The target was a bacterial lactoylglutathione lyase-like lyase, with the sequence: MENPSTLLVVHNLIVSRYFYVDILGLNIVEEHEDSLKLKSGSHNVFMFQGTMEATNYEHGYNSNSSLVLTVSNLDEKINELKSKGVVFVHKSPNENRWGRYAAFKDPSGIVNELMEFSPNK

The starting binder was a 113-residue nanobody (VHH), with the sequence: QVQLQESGGGLVQAGGSLRLSCAASGNEDAFAVMGWYRQAPGKEREFVAAIRKDGNTLYADSVKGRFTISRDNAKNTVYLQMNSLKPEDTAVYYCASRFGSYWGQGTQVTVSS

Computed backbone of the complex, before any changes:
Amino acid sequence: MENPSTLLVVHNLIVSRYFYVDILGLNIVEEHEDSLKLKSGSHNVFMFQGTMEATNYEHGYNSNSSLVLTVSNLDEKINELKSKGVVFVHKSPNENRWGRYAAFKDPSGIVNELMEFSPNK
Amino acid sequence: QVQLQESGGGLVQAGGSLRLSCAASGNEDAFAVMGWYRQAPGKEREFVAAIRKDGNTLYADSVKGRFTISRDNAKNTVYLQMNSLKPEDTAVYYCASRFGSYWGQGTQVTVSS
């Protein structure tokens, strides 16, 4: 098993494309009538449109995995994305043994994360 | 704390035009992205158009070339100019902030054939 990818089932491909490409800066690799393939660095993100029922996401209840997007300066990226309308889940960043992170909601209610990794010396 | 109030809905014949307005008040961050969604009877709410504070716009394919979204940042007001209306445009139109984090109460648009 090699090279994991992420698959997101979203409410609307047009809105999610705008969010992930225009706001978050991911790159389009393939665009089809019913699907989208994006890239974040070397990581592939696939998108398909689902029904509202199939895309009723609640963080910590319905799903226990998240897309983690690496950033070089978490505080600056949070401020930038807030100015572009991104909704963050908590008032301030959290921290774990690997670094600082902040959870945000996409237009489908999927909760993903920005993470600034701690330096490994 | 965020309030969104739609106006401008009504009855119009096919081929006609309407202009919707959405007056917004509250938190400044909530107005970074404003937009319109619509819901026809028996259907799921669907995206129509969105506009950022910098003027960048996005449209659903079904309305491209017929609808124009715009905003007046000084008035915190977003507009939807709807031209060449079709019966399938009949729906309740909702103003939305931050991709649907906040919704207005909706305004009915009915397009008769």

The site on the target included the helical residues Ile14, Val15, Tyr18, Phe19 and Ile23, a more polar helical stretch carrying Lys82, Ser83 and Lys84, and the loop residues Gly85, Val87 and Pro107. Residues are numbered sequentially along each chain, not by an antibody scheme. All structures and outcomes described here were computed, and none was measured experimentally. Each candidate was compared with the parent sequence, the best design up to that point.

The first candidate combined L58F in the binder's CDR2 loop with R98K and S101V in CDR3. The starting nanobody could not be placed reliably on the target, so the original residues had no assignable contacts. Predicted binding was reduced. The candidate also lacked a dependable pose, and the loss could not be traced to any one replacement.

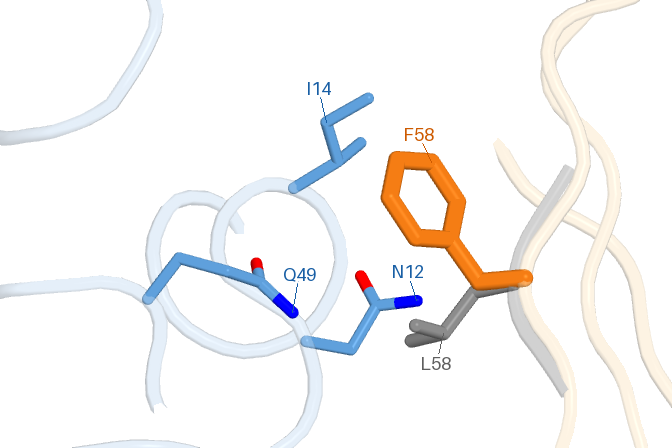
L58F is shown near target Asn12, Ile14 and Gln49, with the old side chain gray, the new one orange and target residues blue. Throughout, dashed lines are the polar contacts of just the one model drawn; the text counts only contacts that most of the models share.

Y59A removed an aromatic ring with no known target partner from CDR2. This candidate was predicted to bind worse. Its placement remained uncertain, leaving no contacts to explain the result.

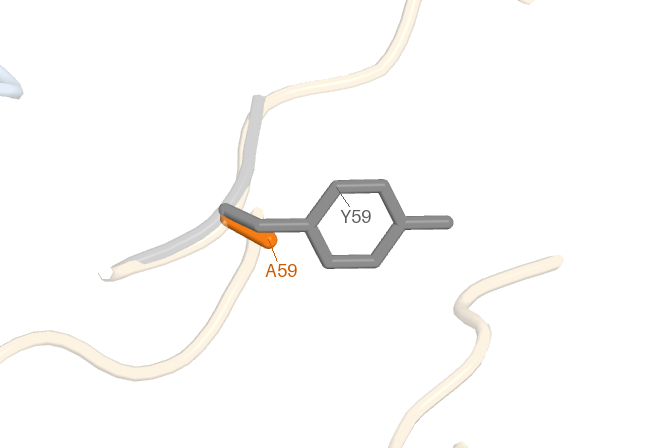
Y59A is shown with no target residue close enough to be drawn.

In CDR3, F99K exchanged a phenylalanine, whose contacts were likewise undefined, for a flexible, positively charged lysine. The replacement reduced predicted binding. No reliable complex emerged to show whether the lost ring or the added charge mattered more.

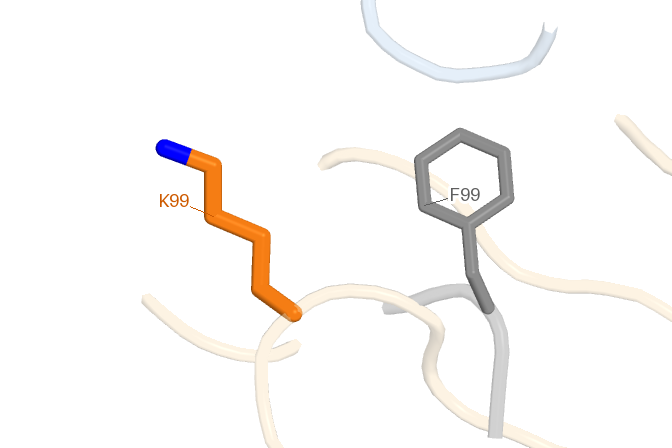
F99K is shown without any target residue in range.

F99Q put a polar but uncharged glutamine in place of the same phenylalanine. The nanobody was predicted to bind worse, and its pose stayed unresolved. Since charged and neutral replacements both fared poorly, loss of the hydrophobic ring was a plausible common cause.

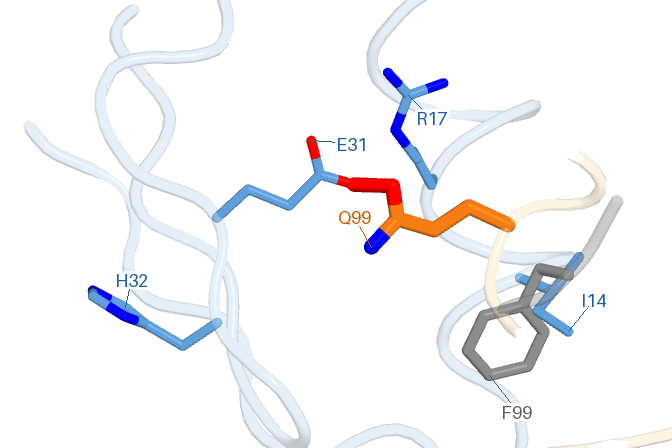
F99Q is shown with target Ile14, Arg17, Glu31 and His32.

The next candidate joined A32G and V33L in CDR1 to F99V, all at positions without established contacts. Predicted binding fell, again with no trustworthy pose. Valine may have been too small to stand in for phenylalanine, but the CDR1 replacements could equally have been responsible.

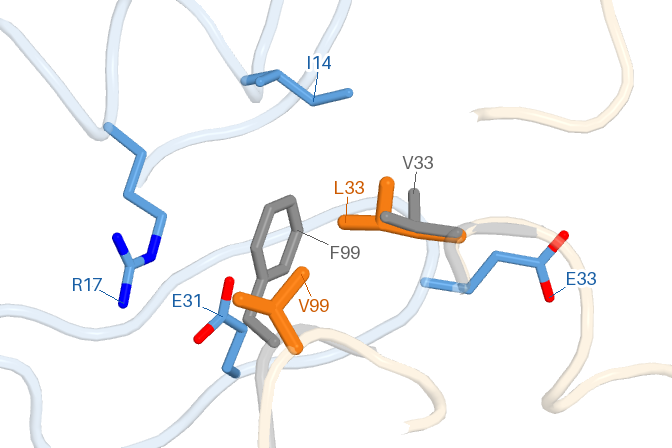
F99V and V33L are shown with target Ile14, Arg17, Glu31 and Glu33.

R98M removed the charge of binder Arg98, whose partners were unknown, while keeping a long, flexible side chain. Predicted binding was essentially unchanged. The nanobody still had no settled position, suggesting that removing this charge was not enough.

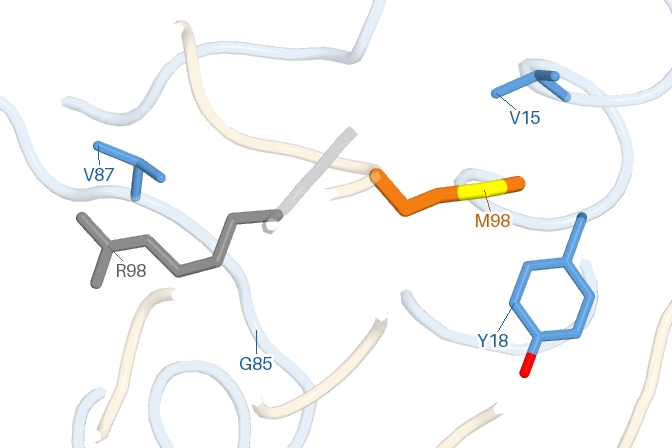
R98M is shown with target Val15, Tyr18, Gly85 and Val87.

R52K replaced a CDR2 arginine, also without defined contacts, with another positively charged residue. The candidate was predicted to bind about as well as the parent sequence, which was still the starting design. With the pose uncertain, the result implied only that this conservative exchange was tolerated.

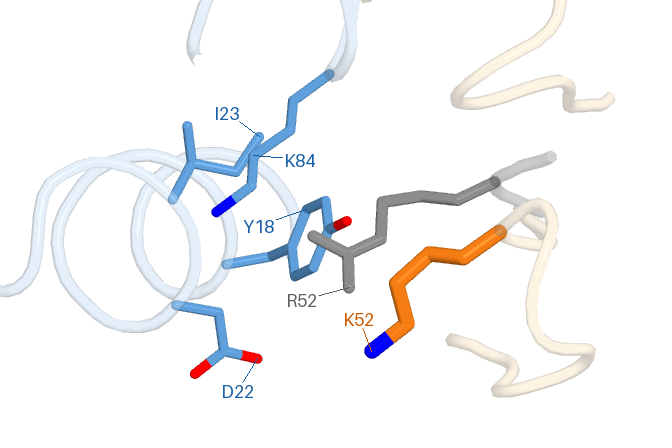
R52K is shown with target Tyr18, Asp22, Ile23 and Lys84.

R98N substituted a short, neutral amide for binder Arg98, which had no assignable partners. Predicted binding was greatly improved, and this candidate became the parent sequence. The nanobody now adopted a defined pose, with its Asn98 against target Gly85 and Val87 and its Phe99 among target Val15, Tyr18, Phe19, Ile23 and Pro107. Glycine leaves the backbone exposed, and a compact polar residue probably suited that surface better than the longer arginine or methionine. The hydrophobic surroundings of binder Phe99 also offered a possible reason for the earlier results with lysine and glutamine.

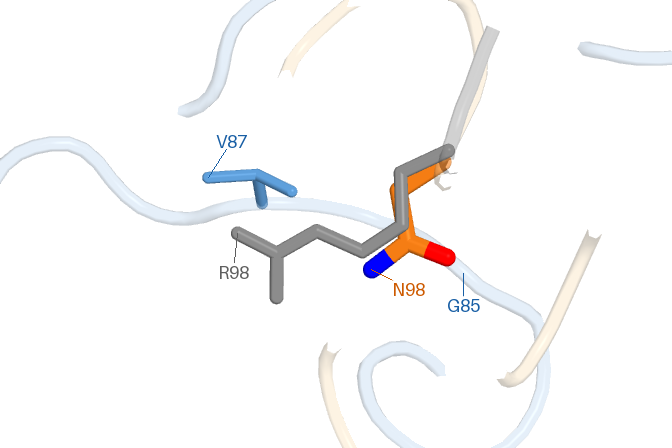
R98N is shown with target Gly85 and Val87.

D29Y, V33I and F99Y were then made together. Binder Asp29 had grazed target Lys82, binder Val33 had lightly touched target Lys84 and Gly85, and binder Phe99 had occupied the hydrophobic patch. There was no appreciable change in predicted binding. The new Tyr29 rested on target Lys82 and Ser83, while binder Ile33 made only marginal contact. Binder Tyr99 kept target Tyr18, Phe19 and Pro107, added Gly85 and hydrogen-bonded to the Lys84 backbone, but lost Val15 and Ile23. Binder Ser101 also left target Val87, so gains and losses may have cancelled.

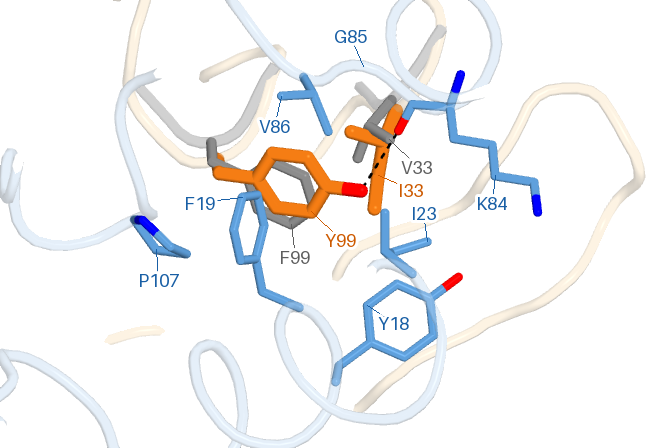
F99Y and V33I are shown with target residues including Tyr18, Phe19, Lys84, Gly85 and Pro107.

F99D introduced a short, negatively charged side chain where the binder's ring had met target Val15, Tyr18, Phe19, Ile23 and Pro107. The candidate was predicted to bind far worse and could no longer be placed with confidence. Burying a carboxylate among nonpolar groups strips away its water without compensation, and this cost, together with the lost packing, was the likely reason.

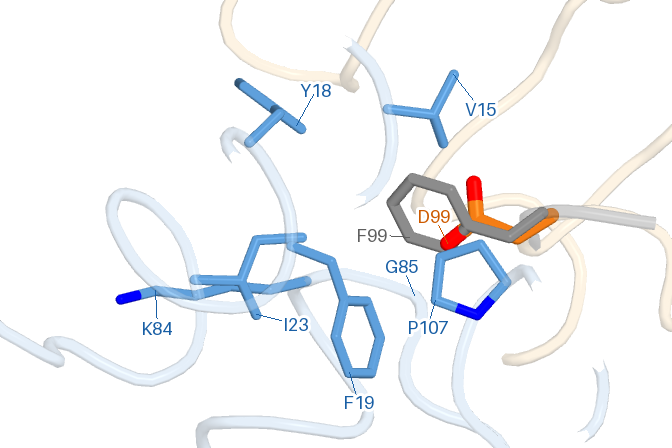
F99D is shown with target residues including Val15, Tyr18, Phe19, Ile23 and Pro107.

D29F alone replaced the CDR1 aspartate that had brushed target Lys82. Predicted binding stayed about the same. Binder Phe29 lay against target Lys82 and Ser83, but this fuller contact brought no evident benefit by itself.

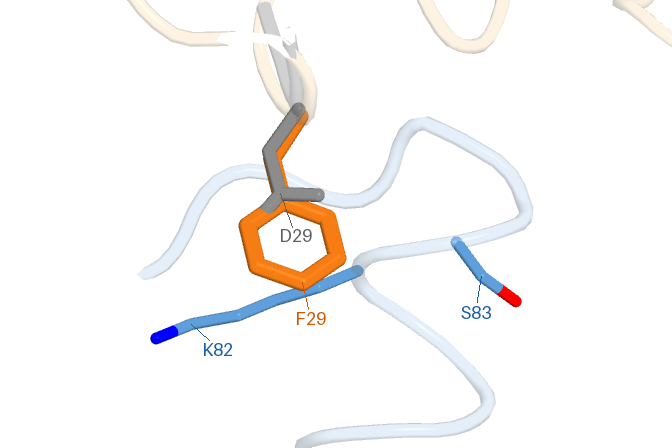
D29F is shown with target Lys82 and Ser83.

Another candidate carried A30G, F31I and V33Q in CDR1. Binder Ala30 and Phe31 had made no persistent contact, and Val33 had only skimmed target Lys84 and Gly85. Together the replacements reduced predicted binding. Contacts at the three positions were much as before, but binder Phe99 traded target Val15 for Gly85, and binder Asn98 gained a hydrogen bond to the target Gly85 backbone. A change in the shape of CDR1 may have shifted CDR3, although no single replacement could be blamed.

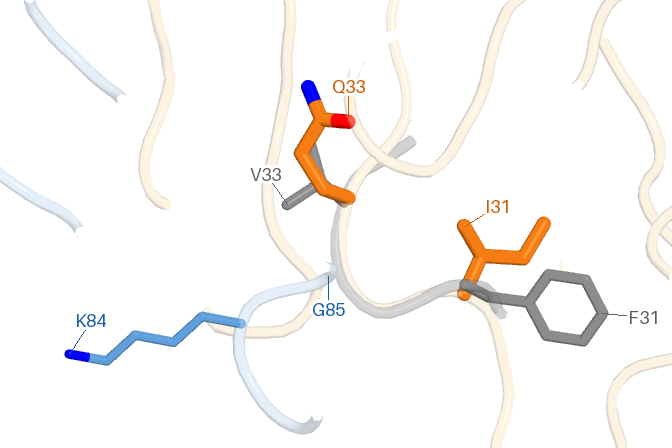
V33Q and F31I are shown with target Lys84 and Gly85.

L58F enlarged a CDR2 residue that had rested on target Ile14, Val15 and Tyr18. This left predicted binding effectively unchanged. The new ring kept target Val15 and Tyr18, while binder Phe47 took up target Ile14. Elsewhere, binder Phe99 reached target Gly85, binder Ser101 lost target Val87, and binder Arg52 approached the like charge of target Lys84. The larger side chain seemed to redistribute contacts without net gain.

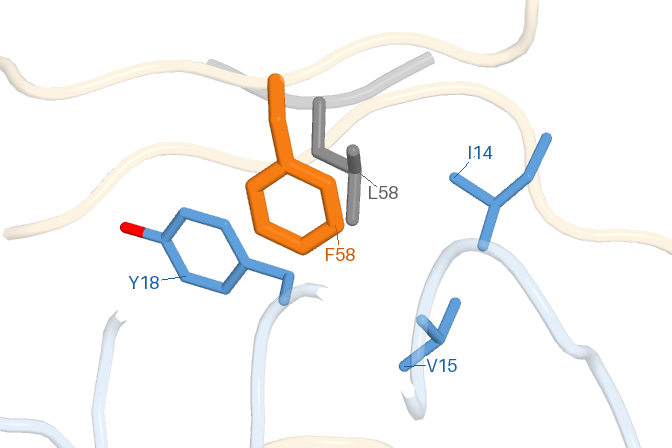
L58F is shown with target Ile14, Val15 and Tyr18.

N98H placed an imidazole ring where the binder's asparagine had met target Gly85 and Val87. The candidate was predicted to bind worse. Histidine retained both partners, but binder Ala32 lost its contact with target Lys84, as did binder Ser101 with target Val87. The bulkier ring may have held these neighbors away from the surface.

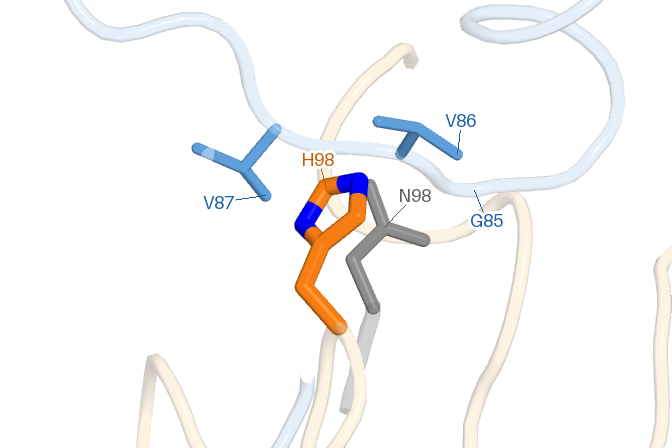
N98H is shown with target Gly85, Val86 and Val87.

D29F was next combined with M34L in CDR1 and K53R in CDR2. Binder Asp29 had made glancing contact with target Lys82, whereas binder Met34 and Lys53 had no lasting partners on the target. Predicted binding was improved, and all three replacements entered the parent sequence. Binder Phe29 lay on target Lys82 and Ser83, binder Arg53 just reached that serine, and binder Leu34 made no steady contact. Binder Asn56 gained packing against target Tyr18, although binder Glu44 lost a hydrogen bond to the backbone of target Met52. Because D29F alone had been neutral, the gain presumably required one or both of the other replacements, perhaps acting through loop positioning.

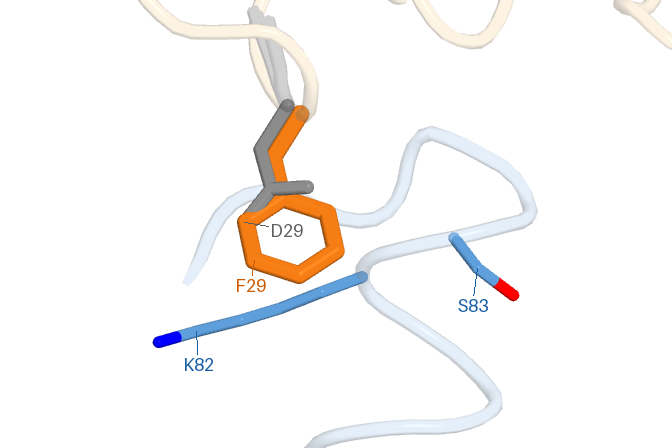
D29F is shown beside target Lys82 and Ser83.

F31L put a smaller hydrophobic side chain in place of binder Phe31, which had no consistent contact with the target. This candidate was predicted to bind better and became the parent sequence. Binder Leu31 did not engage the target steadily either, so the contacts did not explain the gain. An effect on the conformation of CDR1 was possible, though isoleucine here had been part of a poorer candidate.

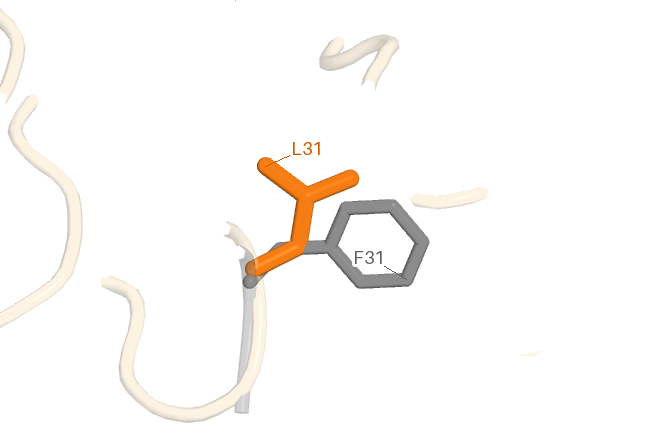
F31L is shown with no target residue near enough to be drawn.

N98L exchanged the binder's amide beside target Gly85 and Val87 for a branched, nonpolar side chain. Predicted binding was sharply reduced. Binder Leu98 lay against target Val15 and Tyr18 instead, and binder Phe99 gave up target Val15 while gaining Gly85. Binder Phe47 picked up target Ile14, but binder Asn56 lost its packing on target Tyr18. Leucine was probably drawn toward the hydrophobic patch, where it competed with the neighboring ring. As leucine and asparagine are similar in shape, polarity appeared to matter here as well as size.

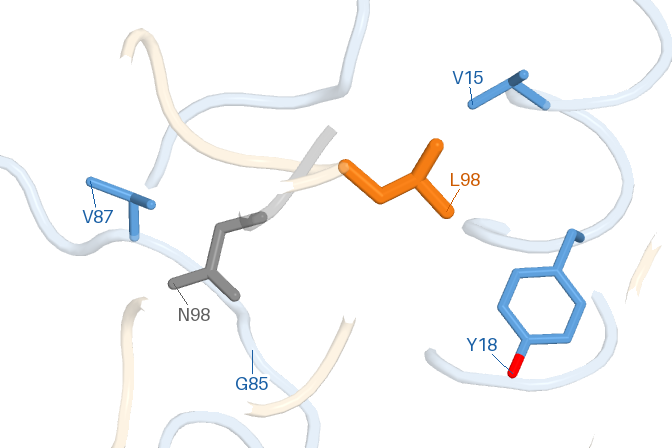
N98L is shown with target Val15, Tyr18, Gly85 and Val87.

The best design overall carried D29F, F31L, M34L, K53R and R98N. It was predicted to bind far better than the starting nanobody, although its interface was modelled with only moderate confidence.

Its sequence was: QVQLQESGGGLVQAGGSLRLSCAASGNEFALAVLGWYRQAPGKEREFVAAIRRDGNTLYADSVKGRFTISRDNAKNTVYLQMNSLKPEDTAVYYCASNFGSYWGQGTQVTVSS

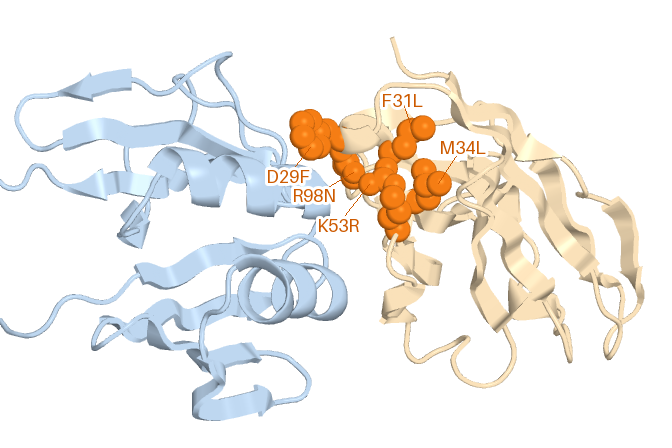
The whole final complex is shown with the target pale blue, the binder pale orange and the side chains that differ from the start as orange spheres.

The predictions favored an interface built around two adjacent CDR3 residues. Binder position 99 called for an aromatic ring against target Val15, Tyr18, Phe19, Ile23 and Pro107; phenylalanine served, and tyrosine was tolerated in one combination. Binder position 98 called for a small, neutral, polar side chain, asparagine, against target Gly85 and Val87.

Around this center, binder Arg52 and Asn56 both packed against and hydrogen-bonded to target Tyr18. Binder Leu58 covered target Ile14 and Tyr18, and the framework residues Phe47 and Glu44 met target Val15 and Met52, respectively. In CDR1, Phe29 and Ala32 lay along target Lys82 to Lys84. Most of these supporting contacts were not tested individually in the defined pose. The predictions also favored leucine at binder position 31, and Phe29, Leu34 and Arg53 as a group. They argued against charged or polar nonaromatic residues at binder position 99, and against long, bulky or hydrophobic residues at position 98.